A binder for this site on the DUF3942 family protein from the Bacillus cereus group has to cover exposed β-strands where hydrophobic side chains sit among serines, threonines and charged groups. Burying the greasy parts also strips water from their polar neighbours, which then need new partners. All structures and outcomes here are computed, and none comes from a binding experiment.

Target sequence: MDEFQVKFAEKVKEVLGEDMDEKIIKEGHSTLISNYLSPIREKIGTVKKEEEYGFVITNWSSSIKINDTWLSTDTNVVDNSIRIVNHLENGTEEIDKIIVKNGKLFSEKQEKEFDTEMFKSYLKEIFNGILS

Starting binder, an 87-residue helical miniprotein: SRKEKILFQELFDRFNDVLEEGDFKKSFKIYSGVQEIFAENDDLEDILDALKEYLNKEEVIKLMEKYGVDKEKLEKIIEEVREKLNQ

This is the structural model for those sequences.
């Protein structure tokens, strides 16, 4: 790239930096969480006890409820984060908060880059009662 | 805009807080419909309109009554956010 191409791109990032973080967090939820969950929901299909089951997936949020276990992921567009939340009878527990750091998705709890394998580990942890 | 993002997040958070006050295990059907409205609409005014319409569907009203979801609180939140948006 020549000097103008570099400077132009850097200036665009500077002017639109917050919008770029928003794009990164939204695309992160879509590609690393929603796309992983979608084939699982499809494979389950319908269930006999529908009141004990819910599986909602959007591009920027998800919710899975099986019996008394309810996990959600929610993109916050104000601070550009994804909250992964375990819903308990007496309140909620934030399992992790995913932020944008250096143009990448970063897990605050694990202190490293967030990926689908990390999300899978949260699913295993929360739904352990039905997986074991 | 920043104002619209803040109001979007306020609407989302307050709505879900009220939905979680009801029968946690059985209000999920109402919750899922709300989540889809937020995901399918890009504009805050469209979201406010869609939520108001959704809460007035007969099947949703019956579910809210059955599972202890406070419809009046939800409608108040919609009105308050709309007022702030128009300021």
């Amino acid at each position: 790239m020549d000097e103008f191409q570099v400077k132009f791109a850097e200036k665009v990032k500077e002017v639109l930096g917050e919008d770029m973080d928003e794009k990164i967090i939204k695309e992160g939820h879509s590609t690393l969480i929603s796309n992983y969950l979608s084939p699982i929901r499809e494979k389950i299909g319908t269930v006999k006890k529908e009141e004990e089951y819910g599986f909602v997936i959007t591009n920027w949020s998800s919710s899975i409820k099986i019996n008394d276990t309810w996990l959600s992921t929610d993109t916050n567009v104000v601070d550009n984060s994804i909250r992964i939340v375990n819903h308990l009878e007496n309140g909620t527990e934030e399992i992790d908060k995913i932020i944008v750091k250096n143009g990448k998705l970063f897990s605050e709890k694990q202190e490293k880059e967030f990926d689908t394998e990390m999300f899978k580990s949260y699913l295993k942890e929360i739904f352990n009662g039905i997986l074991s | 805009s920043r104002k619209e993002k803040i109001l979007f997040q306020e609407l989302f958070d307050r709505f879900n807080d009220v939905l979680e006050e009801g029968d946690f295990k059985k209000s999920f059907k109402i919750y899922s419909g709300v989540q889809e409205i937020f995901a399918e609409n890009d504009d805050l005014e469209d979201i406010l309109d869609a939520l108001k319409e959704y809460l007035n569907k007969e099947e949703v009203i019956k579910l809210m009554e059955k599972y202890g979801v406070d419809k009046e609180k939800l409608e108040k939140i919609i009105e308050e956010v709309r007022e702030k948006l128009n300021q």

## Design 1: F24E, K25L, Y31F, E80D

In the binder's loop, F24 rests against target W70 and H87, while K25 contacts target K65 and forms a salt bridge with D68. Y31, in helix 2, touches target S63 and W70. E80, in helix 5, makes no lasting contact.

The combination is predicted to bind better and becomes the current lead. E24 hydrogen bonds to target H87, L25 meets target D68, L88 and E89, and F31 lies against target W70, S72 and H87. Binder Q35 also gains hydrogen bonds to target S63 and the S62 backbone. Helix 2 may be better seated, but no single mutation can take the credit.

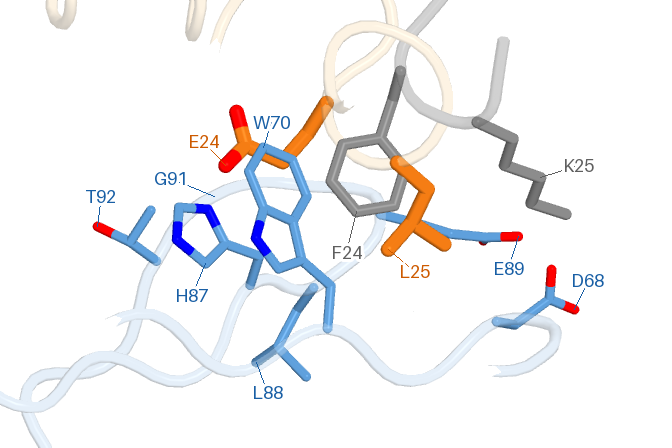
F24E and K25L near target D68, W70 and H87, with old side chains gray, new ones orange and target residues blue. These views use one predicted model apiece and draw its polar contacts as dashes; only those that persist from model to model count as bonds in the text.

## Design 2: E20N, E24T, L25H, Q35E

E20, in helix 1, grazes target T92, and E24 and L25 hold their new loop contacts. Q35 hydrogen bonds to target S62, S63 and D74.

This design ranks far lower. T24 loses the bond to target H87, and E35 gives up the glutamine's network while placing its charge near target D74. Repulsion plausibly contributes, and new bonds from H25 to target K65 and D68 evidently do not compensate.

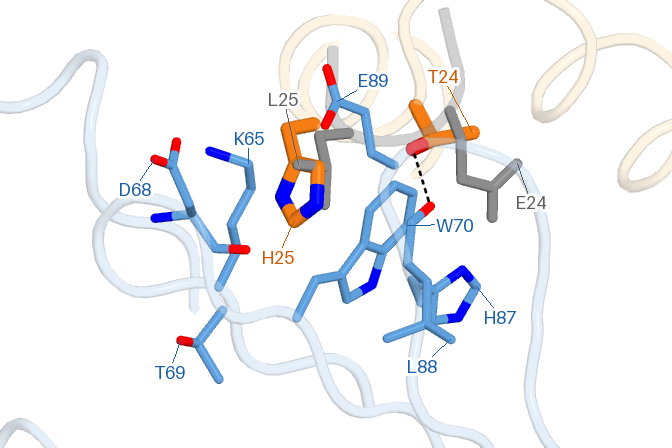
L25H and E24T beside target K65, D68, W70 and H87.

## Design 3: F31L

The F31 ring contacts target W70, S72 and H87. Leucine here is expected to reduce affinity sharply. It only brushes target S63, the binder shifts, and several loop contacts disappear. A broad aromatic face seems to hold the binder in register.

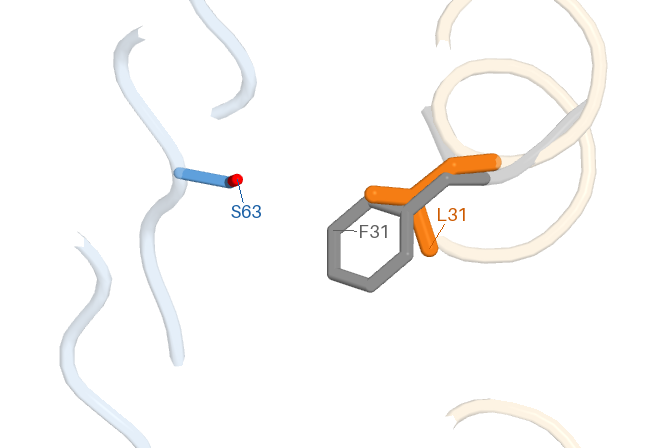
F31L near target S63, with the old binder laid onto the new pose.

## Design 4: F28Y

F28, in helix 2, nestles among target G54, S63, K65 and W70. Adding a hydroxyl is predicted to diminish binding greatly. Y28 keeps those neighbours and adds hydrogen bonds to the backbone of target F55 and S63, so the contacts alone do not explain the loss. Desolvating the hydroxyl may cost more than those bonds repay.

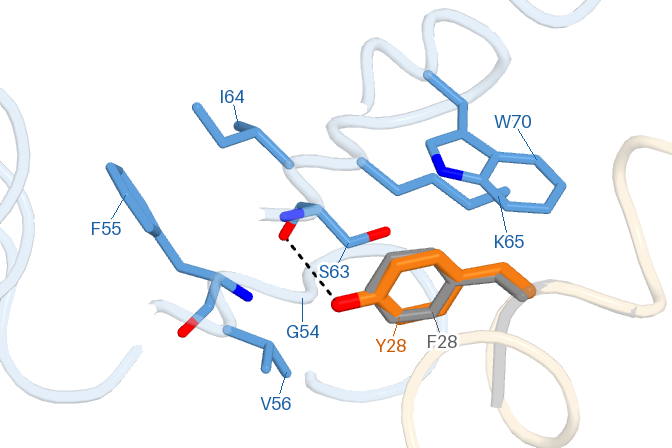
F28Y among target G54, F55, S63, K65 and W70.

## Design 5: E24K

E24 hydrogen bonds to target H87 and touches L88. With its charge reversed, the design ranks lower. K24 bonds to the backbone of target G91 instead, and binder L25, F31 and E36 each lose a contact. Releasing the histidine may loosen the surrounding fit.

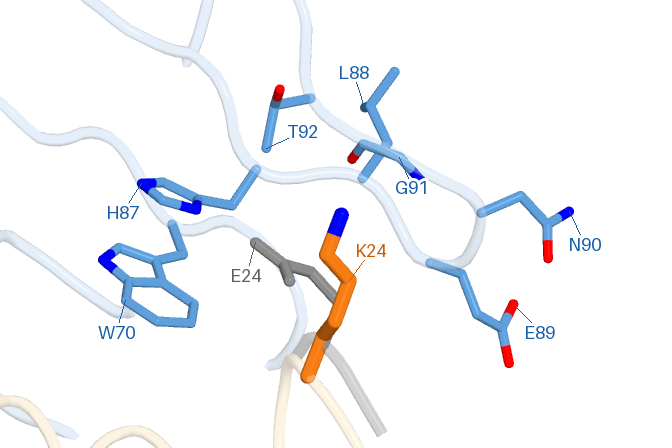
E24K near target H87, L88 and G91.

## Design 6: I6V, E24T, L25S, Q35E

I6, in helix 1, skims target V78. E24 and L25 cover target D68 and H87 through E89, and Q35 bonds to target S62, S63 and D74.

Predicted binding is much worse. V6 remains marginal, T24 leans on target W70, S25 hardly reaches target K65, and E35 bonds only to target S61. Both designs containing Q35E fare badly, but both also carry E24T, so the cause is not isolated.

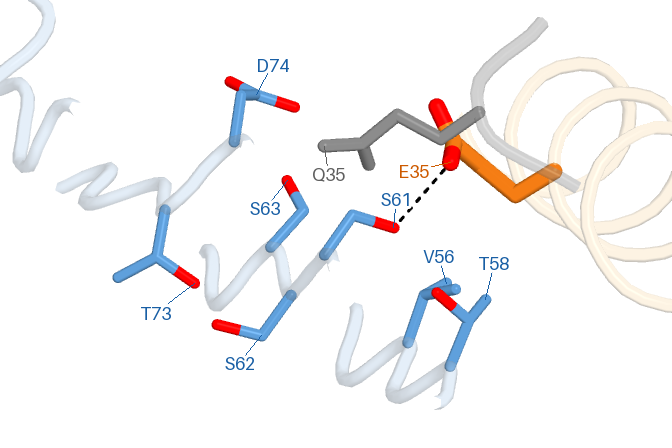
Q35E facing target S61, S62, S63 and D74.

## Design 7: E20Q

E20 makes only glancing contact with target T92. Neutralizing it leaves the ranking essentially unchanged, and the current lead stays. Q20 lightly touches target H87 and T92, probably too peripherally for its charge to matter.

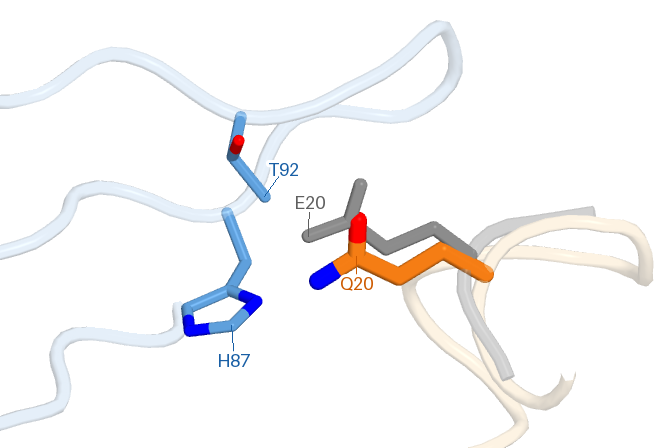
E20Q beside target H87 and T92.

## Design 8: G22A, E24K, L25K, F31Y

Loop residue G22 has no stable partner. E24 bonds to target H87, L25 touches target D68, L88 and E89, and F31 meets target W70, S72 and H87.

These mutations are expected to reduce affinity. K25 restores the salt bridge to target D68, but K24 trades target H87 for other partners, and Y31 retains only target W70. A22 stays uninvolved. E24K, unfavorable alone, could account for the result.

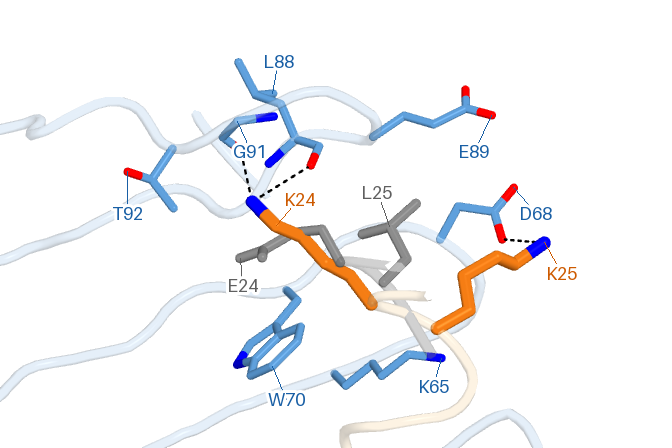
E24K and L25K near target D68, W70, L88 and G91.

## Design 9: A39L

A39, in helix 2, sets its methyl group against target T58. The leucine variant ranks far lower, and no reliable binding arrangement emerges. There may simply be too little room for a larger side chain.

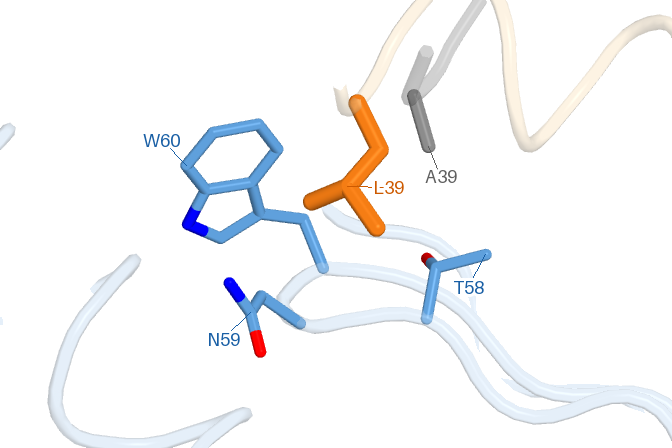
A39L next to target T58, N59 and W60.

## Design 10: F28L

F28 occupies the space over target G54, bordered by S63, K65 and W70. With leucine, the binder is predicted to bind far worse and cannot be placed with confidence. Glycine leaves a hollow on a strand's surface, which a flat ring probably fills better than a shorter, branched chain.

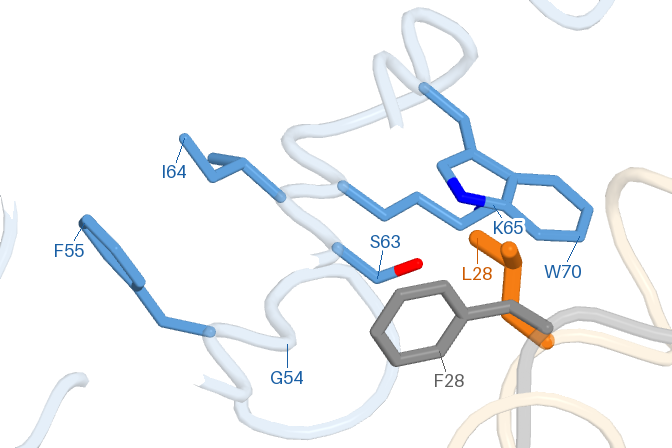
F28L near target G54, S63, K65 and W70, with the variant laid onto the earlier pose.

## Design 11: E36I

E36, in helix 2, lies against target V56. Isoleucine is predicted to boost binding, and this design becomes the current lead. The partner is still target V56, so the likely gain is chemical: a nonpolar side chain now covers the valine where a charged one did.

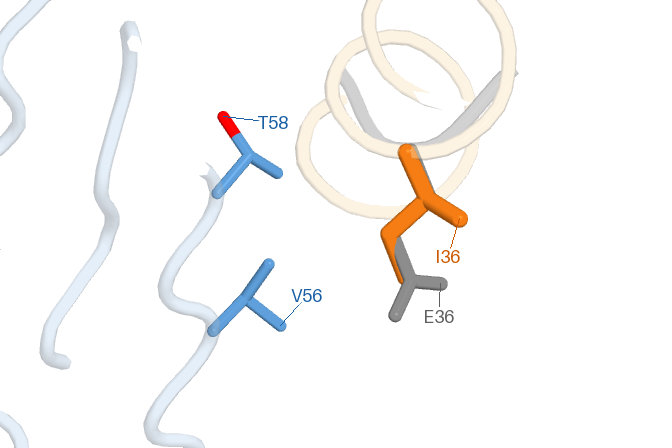
E36I beside target V56 and T58.

## Design 12: V34I

V34 belongs to helix 2 but has no persistent target contact. Isoleucine ranks about the same and is not kept. It makes no lasting contact either, which probably explains the indifference.

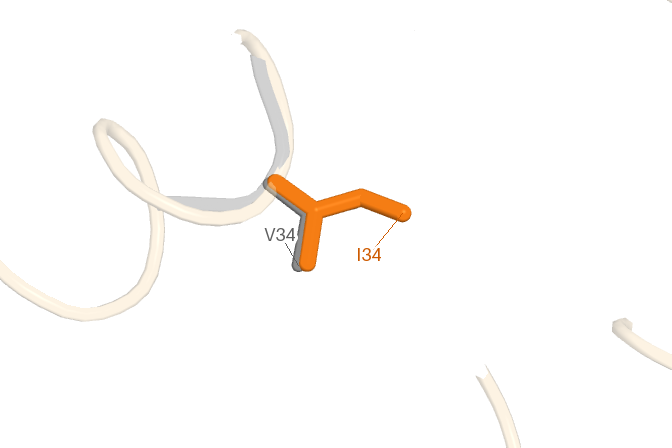
V34I, with no target residue close enough to draw.

## Design 13: E24Y

In the current lead, E24 hydrogen bonds to target H87. Tyrosine makes little difference to predicted affinity, so glutamate stays. Y24 preserves that bond and lies against target W70, H87 and T92. Set beside the lysine result, this suggests that the hydrogen bond matters more than the negative charge.

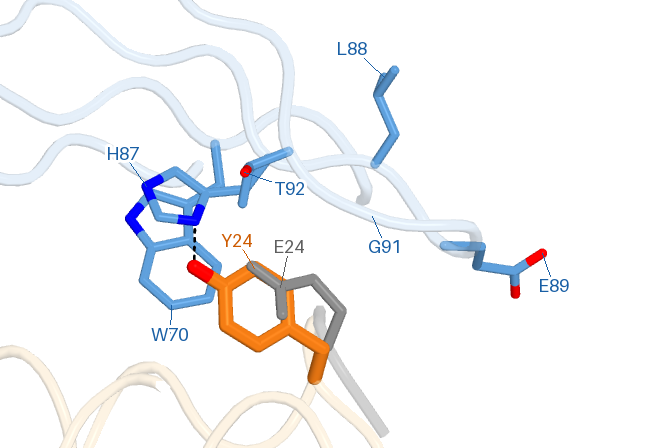
E24Y near target W70, H87 and T92.

## Design 14: L25P

L25 now touches target D68, W70, H87, L88 and E89. Proline is expected to enhance affinity and is carried into the current lead. P25 only grazes target E89, but binder F28 gains contacts with target V56 and I64. Proline restricts the backbone, so it may shape the loop in a way that seats the nearby ring better.

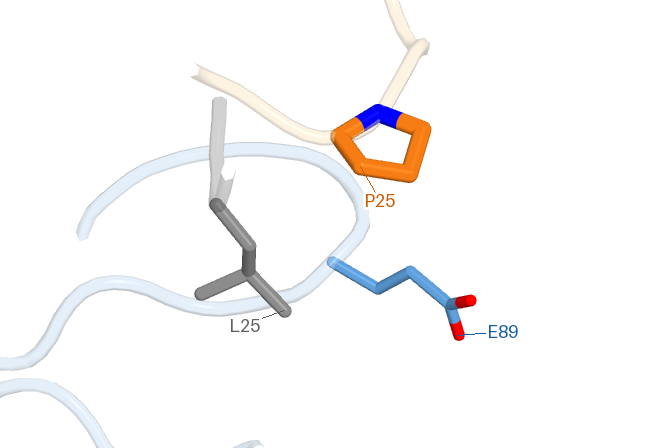
L25P near target E89, with the old binder laid onto the new pose.

## Design 15: N16Q

N16, in helix 1, has no consistent target partner. Lengthening it leaves predicted binding about level, and the mutation is dropped. Q16 just reaches target D74 and R83, while binder F31 loses contact with target S72 and H87. Why that loss goes unpenalized is unclear.

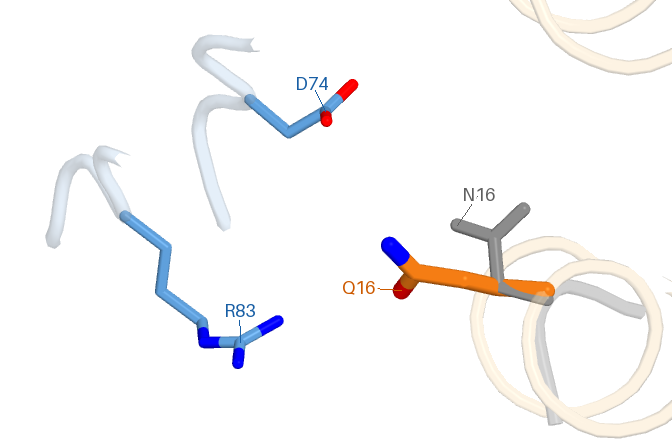
N16Q near target D74 and R83.

## Design 16: Q9N, D23A, F28L, F31L

Q9, in helix 1, touches target N76 and V78 and bonds to the V77 backbone. Loop residue D23 brushes target E89 and N90, while F28 and F31 both contact target W70 and its surroundings.

The design ranks far lower, with no trustworthy model of the complex. Each leucine mutation is very damaging alone, so this says little about Q9N or D23A.

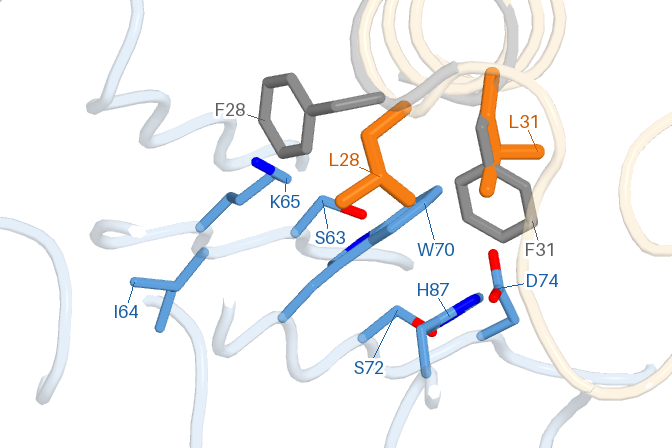
F28L and F31L near target S63, W70 and H87, with the variant laid onto the earlier pose.

## Design 17: K26R

Loop residue K26 leans on target W70. Arginine is predicted to bind about equally well and is not adopted. R26 keeps that contact and adds a hydrogen bond to the backbone of target G91, which may merely replace a bond to water.

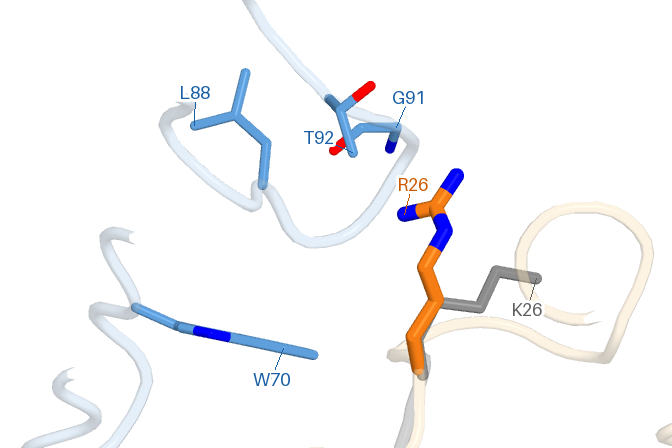
K26R beside target W70 and G91.

## What this target wants

The best overall is design 14, which carries F24E, K25L followed by L25P, Y31F, E36I and E80D. It ranks far above the start, and its interface is predicted with confidence.

Final sequence: SRKEKILFQELFDRFNDVLEEGDEPKSFKIFSGVQIIFAENDDLEDILDALKEYLNKEEVIKLMEKYGVDKEKLEKIIEDVREKLNQ

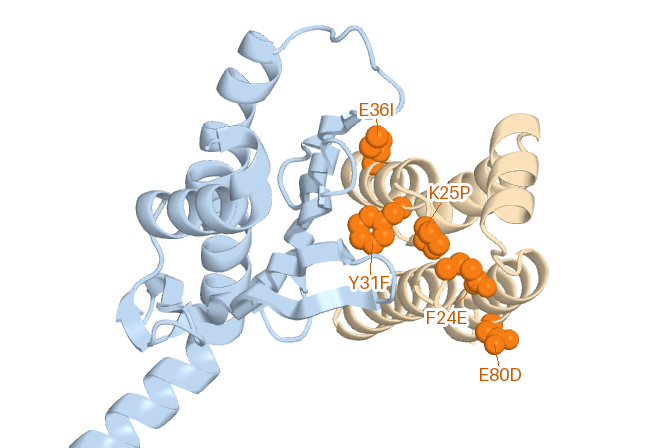
The final complex, with the target pale blue, the binder pale orange and side chains that differ from the start as orange spheres.

The predictions favor an interface centered on binder helix 2, with phenylalanine at 28 over target G54 and another at 31 against target W70, S72 and H87. They also favor a hydrophobic residue at 36 for target V56, a small one at 39 for target T58 and, less certainly, glutamine at 35 for target S62, S63 and D74.

Helix 1 adds modelled contacts that are never tested individually: K5 pairs with target E22, F8 and Q9 cover target N76 through V78, and F12 meets target D74. In the binder's loop, proline is favored at 25. Glutamate and tyrosine do equally well at 24 before that proline arrives, although the bond to target H87 is not among the final design's main contacts.

The predictions argue against leucine at binder positions 28, 31 or 39, tyrosine at 28, lysine at 24 and probably an acid at 35. Conservative mutations at 16, 20, 26 and 34 offer no clear predicted gain.